# Designing a minibinder for ribonuclease VapC

The target is ribonuclease VapC from Bacteroidales.

Target sequence: MKGFILDTDTWIEYFRHRGGVETHIAATPANQIFASEVSIAELTYGTLHSKAVERHLQEPKEIEETFTILPLGDWTRDYAEIRQSLASQGLIVGDFDIMIAVTARHHGLTVVTQNTKHFEKISGIQCVDWI

Starting binder sequence: MELTKEQIKEVLKFLREAEEMFIEAIEKLMERKKTSPKILDRTKRLARKIARLKREVEKAEKEQ

A model of the two together, with the target as the first chain:
């Protein structure tokens, strides 16, 4: 099955109207665009520490209204394995990005990220850059 | 398979940080005069999932 889960930074680029991300989302059926619930929380947290809180709190709301949000599954083992595998290769990927990778792998989704070089090192992950 | 002692330590570090982050977000959302009920509810549910999982992993740590 085809589907894309965006990492949190790619959601941020979408709301900044970066042409590549906007174009790809517009060309993709909305039911094939996914967000992790951790990205929603991460965006909310980041917004609460910004100067334009009111304007930016609309962003996670729009994701909830327009796209499919995937909950955390049973992730701790996969997270630990991925983190250690990346560390053994001298790579560090943010904790929430590893969570997004776990979700993507569980659902057979492609990760949309600007960090394709790191994500592609994760077993069972396919990723693309929409910028 | 069981997590190693090092893997448990790594997972707990992340879970504690995530829990702290989401509790702070909840507190700030509740202080605002206008907050989306969906966002608040989702943030609360995620914080509860993290807290429960943290407890489960802490138990596994003690059993080592």
């Amino acid at each position: 099955m085809k589907g894309f889960i965006l990492d949190t930074d790619t959601w941020i680029e979408y709301f900044r109207h970066r042409g590549g991300v906007e174009t790809h989302i517009a060309a993709t059926p909305a039911n094939q665009i996914f967000a992790s619930e951790v990205s929603i929380a991460e965006l909310t947290y980041g917004t609460l520490h910004s100067k334009a809180v009111e304007r930016h709190l609309q962003e996670p709301k729009e994701i909830e209204e327009t796209f499919t949000i995937l909950p955390l599954g049973d992730w701790t083992r996969d997270y630990a394995e991925i983190r250690q595998s990346l560390a053994s290769q001298g790579l560090i990927v943010g904790d929430f990005d590893i969570m997004i990778a776990v979700t993507a792998r569980h659902h057979g989704l492609t990760v949309v990220t600007q960090n394709t070089k790191h994500f592609e090192k994760i077993s069972g992950i396919q990723c693309v850059d929409w910028i | 398979m069981e997590l190693t002692k090092e893997q448990i330590k790594e997972v707990l570090k992340f879970l504690r940080e995530a829990e702290e982050m989401f509790i702070e977000a909840i507190e700030k959302l509740m202080e605002r005069k206008k907050t989306s009920p969906k966002i608040l509810d989702r943030t609360k549910r995620l914080a509860r999932k993290i807290a429960r999982l943290k407890r489960e992993v802490e138990k596994a740590e003690k059993e080592q």

Every structure and change in binding described here comes from computational prediction, with nothing measured in the lab.

## Glu24Lys

Each design is compared with the reference, the best binder so far, initially the starting sequence. In the binder's first helix, Glu24 rests against the target's Tyr45 and hydrogen-bonds to it and to His49. Would Glu24Lys strengthen the grip?

No, the predicted grip is far weaker, and the reference stays. Lys24 finds no lasting partner, and binder contacts with the target's Thr44, Val53 and Thr76 disappear. Lysine cannot accept hydrogen bonds as glutamate does, which probably costs an anchor.

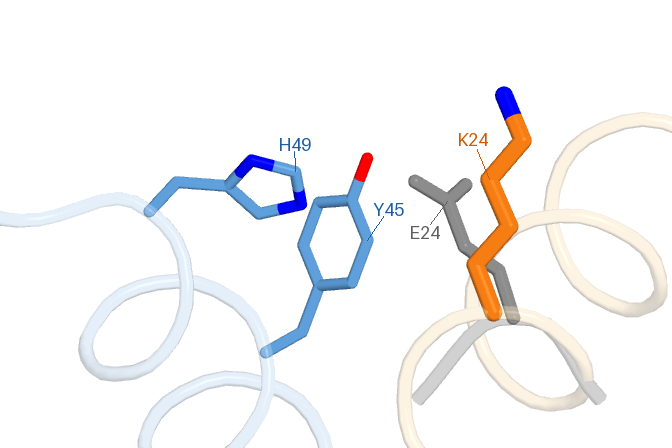
Glu24Lys beside the target's Tyr45 and His49, with the old side chain gray, the new one orange and target residues blue. Only one of the repeated predictions is pictured each time, with dashes for its possible hydrogen bonds; a bond that most other predictions lack is treated as absent in the text.

## Met21Gln and Ile39Val

The binder's Met21 lies against the target's Tyr45 and Phe96, while Ile39, in the second helix, touches the target's Thr44, Pro60 and Glu64. Is combining Met21Gln with Ile39Val deleterious to binding?

Yes, severely so in the prediction, and neither change is kept. The binder has no reliable placement, so new contacts cannot be read. Both changes reduce hydrophobic surface, but this design cannot divide the blame.

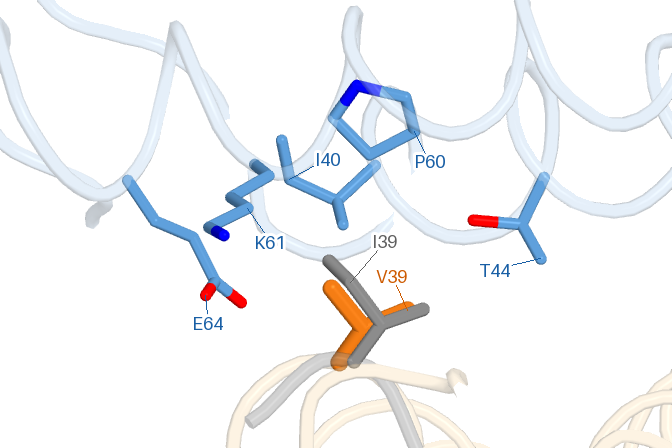
Ile39Val amid the target's Ile40, Thr44, Pro60, Lys61 and Glu64.

## Glu10Arg and Lys28Arg

On the binder's first helix, Glu10 forms a salt bridge with the target's Arg83, and Lys28 leans on the target's Leu48. Would Glu10Arg with Lys28Arg make a stronger or a weaker candidate?

Much weaker, the prediction suggests, so the reference holds. Arg28 adds hydrogen bonds to the target's His49 and the backbone of Leu48. Arg10 still touches Arg83, but like charges replace the salt bridge. Repulsion may outweigh the new bonds, though neither change is isolated.

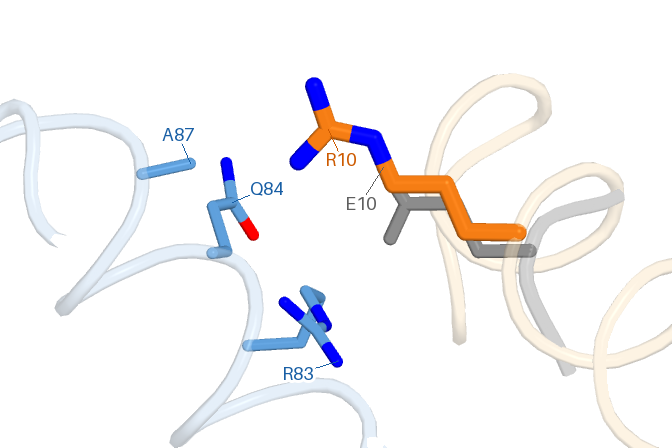
Glu10Arg near the target's Arg83, Gln84 and Ala87.

## Met21Gln

Consider the binder's Met21 alone, against the target's Tyr45 and Phe96. Does the Met21Gln variant retain less affinity than the reference?

Yes, it is predicted to retain less, and is dropped. Gln21 keeps Tyr45 but loses Phe96; a polar amide probably suits these rings less than methionine's greasy chain. The loss is milder than with Ile39Val included, suggesting that shortening Ile39 also costs something.

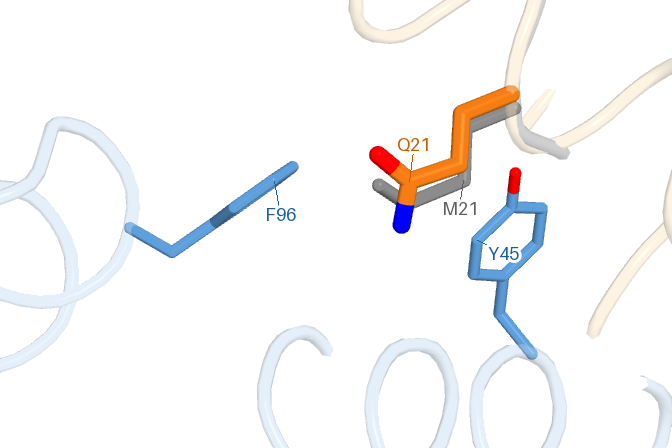
Met21Gln with the target's Tyr45 and Phe96.

## Glu2Lys and Phe14Val

Near the binder's N-terminus, Glu2 only grazes the target's Arg77. Phe14, in the first helix, nestles among the target's Trp75, Tyr79, Asp95, Phe96 and Met99. Would Glu2Lys with Phe14Val tighten the hold?

Yes, predicted binding strengthens, and this design becomes the reference. Lys2 has no steady partner. Val14 keeps the old neighbors except Phe96, which the binder's Phe22 also releases. A smaller hydrophobic group may seat more comfortably here, but the gain belongs to the pair.

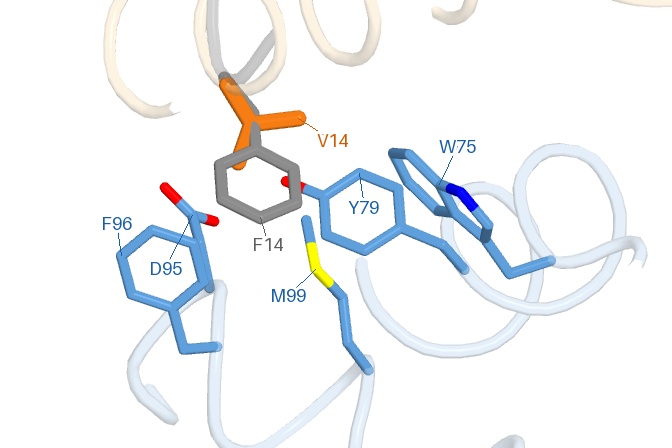
Phe14Val among the target's Trp75, Tyr79, Asp95, Phe96 and Met99.

## Met21Gln alongside Lys2 and Val14

In the new reference, the binder's Met21 still meets the target's Tyr45 and Phe96. Is Met21Gln deleterious in this setting?

Yes, the predicted loss is large, and methionine stays. Gln21 again touches only Tyr45. The binder's Ala25 gains that ring too, while Ile39 leaves the target's Thr44. With positions 14 and 22 already off Phe96, methionine's contact there may matter more.

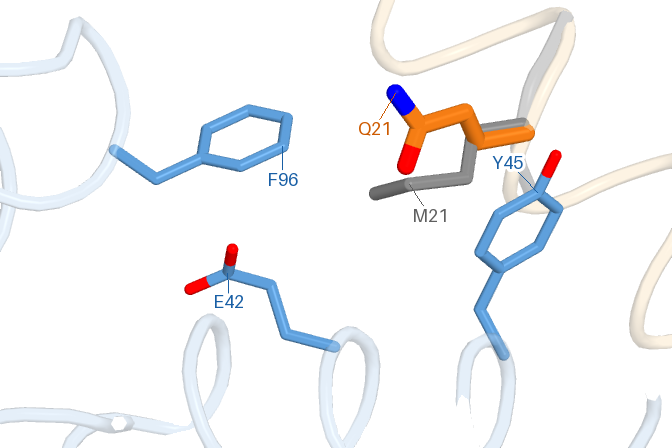
Met21Gln near the target's Glu42, Tyr45 and Phe96.

## Phe22His and Arg32Glu

The binder's Phe22 sits against the target's Ala41. Arg32, in the loop between the binder's helices, lies along the target's Val53 and Leu57 and forms a salt bridge with Glu54. Would Phe22His with Arg32Glu be a stronger or a weaker candidate?

Far weaker, by prediction, and both changes are discarded. No trustworthy bound arrangement emerges. Glu32 could repel Glu54, and histidine makes a hydrophobic contact more polar; either might be responsible.

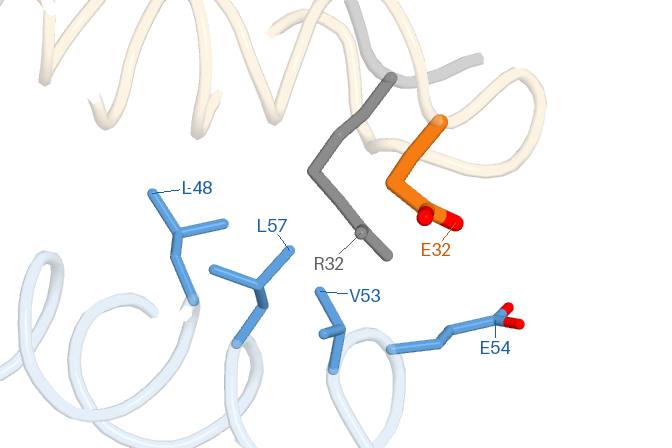
Arg32Glu near the target's Leu48, Val53, Glu54 and Leu57.

## Leu15Met

Leu15, in the binder's first helix, presses against the target's Trp75. Does Leu15Met leave less affinity than the reference has?

Yes, much less is predicted, so leucine remains. Met15 still reaches Trp75, and the binder's Met21 gains the target's Glu42, but the binder's Leu53 loses Trp75. Branched leucine may organize this cluster better, although the contacts hardly explain so large a loss.

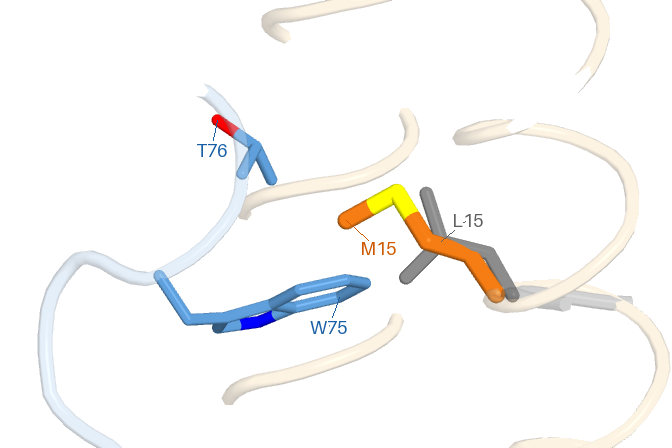
Leu15Met beside the target's Trp75 and Thr76.

## Ile26Val

The binder's Ile26, also in the first helix, makes no consistent contact with the target. Would Ile26Val strengthen the grip?

Yes, the modelled grip improves, and this becomes the reference. Val26 does not engage the target either. Elsewhere, the binder's Leu3 meets Arg77 and Phe22 regains Phe96, while Ile39 slips off Thr44. The effect looks indirect, perhaps through how the binder's helices settle together.

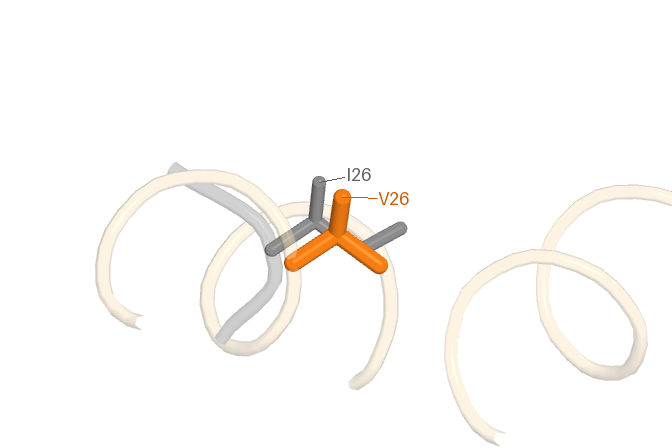
Ile26Val, with no target residue near enough to draw.

## Val14Thr

The binder's Val14 sits among the target's Trp75, Tyr79, Asp95 and Met99. Is Val14Thr, which swaps a methyl for a hydroxyl, deleterious?

Yes, predicted binding falls sharply, and valine stays. Thr14 hydrogen-bonds to Tyr79 and remains near Asp95, but loses Trp75 and Met99. Since the shapes are so similar, polarity is the likely problem: the new bond apparently cannot repay the lost hydrophobic contact.

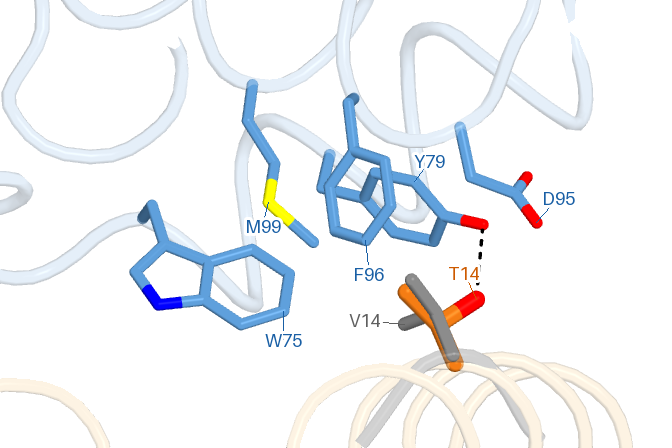
Val14Thr surrounded by the target's Trp75, Tyr79, Asp95, Phe96 and Met99.

## Leu3Phe

Leu3, in the binder's N-terminal tail, touches the target's Arg77. Would Leu3Phe make a stronger or a weaker candidate?

Neither; it seems equivalent in the prediction, and the reference stands. Phe3 spreads over the target's Thr76, Arg77 and Ala80, and the binder's Met1 backbone hydrogen-bonds to Arg77, but Phe22 loses Phe96. These shifts may cancel, or a flexible tail may simply contribute little.

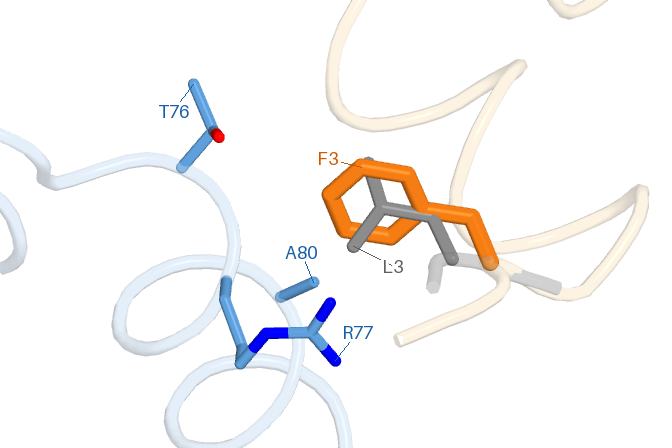
Leu3Phe with the target's Thr76, Arg77 and Ala80.

## Val14Ile and Glu24His

The binder's Val14 contacts the target's Trp75, Tyr79, Asp95 and Met99, while Glu24 rests on Tyr45 and hydrogen-bonds to His49. Does Val14Ile with Glu24His retain less affinity than the reference?

Yes, far less by prediction, and neither is adopted. The binder's position becomes too uncertain to assign contacts. Losing glutamate may hurt, as it appeared to with Glu24Lys, but a poor fit for isoleucine cannot be excluded.

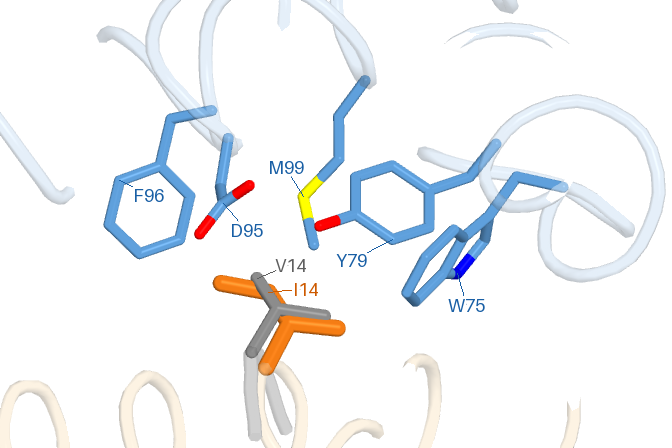
Val14Ile among the target's Trp75, Tyr79, Asp95, Phe96 and Met99.

## Glu10Ile

In the current reference, the binder's Glu10 touches the target's Arg83 without the original salt bridge. Would Glu10Ile improve the grip?

Yes, binding is predicted to strengthen, giving a new reference. Ile10 lies against the target's Tyr79, Ala80, Arg83 and Gln84, though some contacts elsewhere go, including binder Val11 with Tyr79. Even arginine and glutamine have nonpolar stems, and with the ring and methyl nearby they probably suit isoleucine better than a charged group.

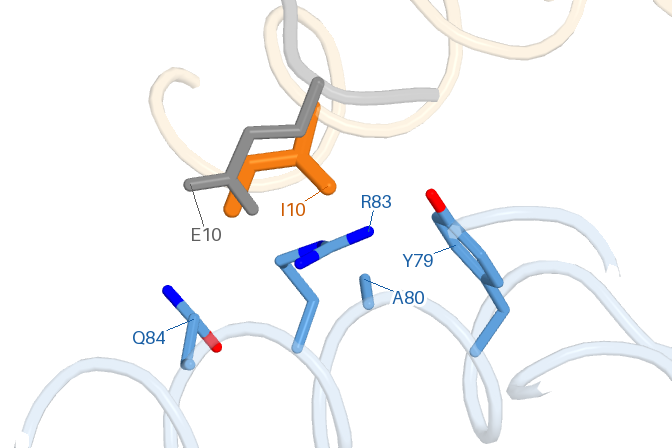
Glu10Ile beside the target's Tyr79, Ala80, Arg83 and Gln84.

## Lys28Val

Late in the binder's first helix, Lys28 leans on the target's Leu48. Is Lys28Val deleterious to binding?

No, it is predicted to be advantageous, and the reference now carries it. Val28 contacts the target's Thr44, Leu48 and Leu57, and the binder's Ala25 also reaches Thr44. A compact hydrophobic group probably fits this leucine-lined patch better than a long, charged one.

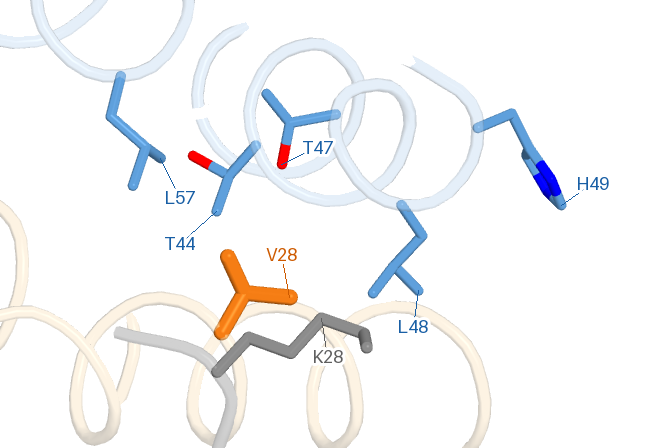
Lys28Val near the target's Thr44, Thr47, Leu48, His49 and Leu57.

## Glu6His

Early in the binder's first helix, Glu6 just brushes the target's Gln84. Would Glu6His be a stronger or a weaker candidate?

Neither, as predicted binding is about the same, so glutamate stays. His6 makes fuller contact with Gln84, but at the rim of the interface this probably buries too little to matter.

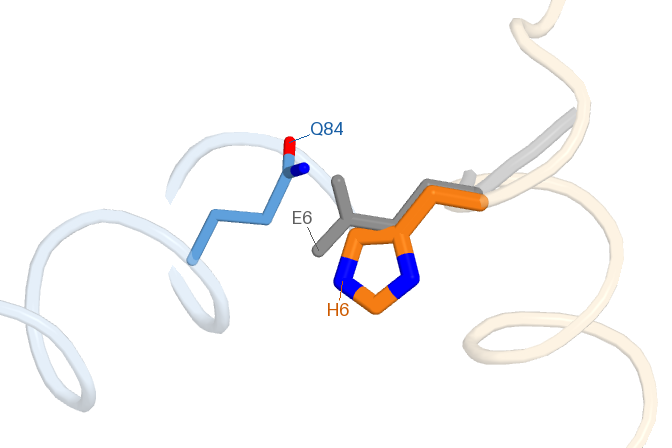
Glu6His next to the target's Gln84.

## Leu29Gly and Ile39Phe

The binder's Leu29, late in the first helix, touches the target's Thr44, and Ile39 meets the target's Ile40, Pro60 and Glu64. Does Leu29Gly with Ile39Phe retain less affinity than the reference?

Yes, much less is expected, and both are left out. Gly29 loses its contact, while Phe39 keeps Ile40 and Pro60 and trades Glu64 for Thr44. The binder's Met21 gains the target's Ala41. Glycine may loosen the helix, or phenylalanine may crowd its site; the two effects are not separated.

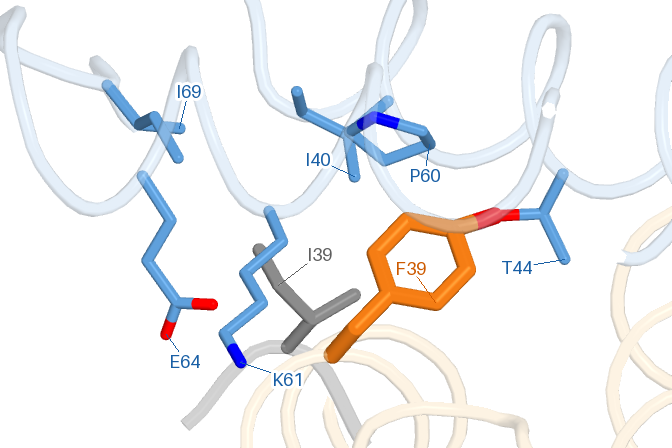
Ile39Phe amid the target's Ile40, Thr44, Pro60, Lys61, Glu64 and Ile69.

## What does this target want from a binder?

The best design overall carries Glu2Lys, Glu10Ile, Phe14Val, Ile26Val and Lys28Val. It has a confidently modelled interface and is predicted to bind far better than the start.

Final binder sequence: MKLTKEQIKIVLKVLREAEEMFIEAVEVLMERKKTSPKILDRTKRLARKIARLKREVEKAEKEQ

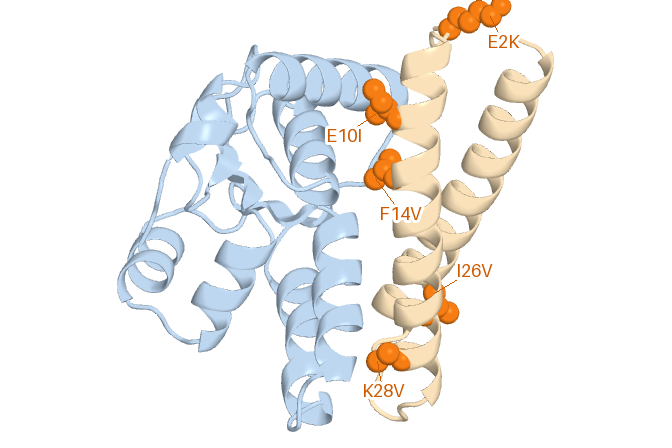
The final complex, with the target pale blue, the binder pale orange and side chains that differ from the start as orange spheres.

The predictions favor a hydrophobic stripe along the binder's first helix. Ile10 covers the target's surface around Tyr79 and Ala80, Val14 and Leu15 meet Trp75, Met21 spans Tyr45 and Phe96, and Val28 sits against Thr44, Leu48 and Leu57. Branched aliphatic side chains are favored at 10, 14, 15 and 28, and methionine at 21. Valine at 26 seems to help indirectly.

They also favor keeping binder Glu24 beside the target's Tyr45. Binder Phe22, Leu29, Arg32 and Ile39 are reasonable to retain, though each was changed only in a pair. On the second helix, Lys38 forms a salt bridge with the target's Glu64, as Arg42 and Lys49 do with Glu37, but their importance is untested.

The predictions argue against polar replacements at 14 and 21, methionine at 15, lysine at 24 and, less certainly, arginine at 10. Extra contact at peripheral positions 3 and 6 brings no clear predicted gain, and a new hydrogen bond need not make up for lost hydrophobic fit.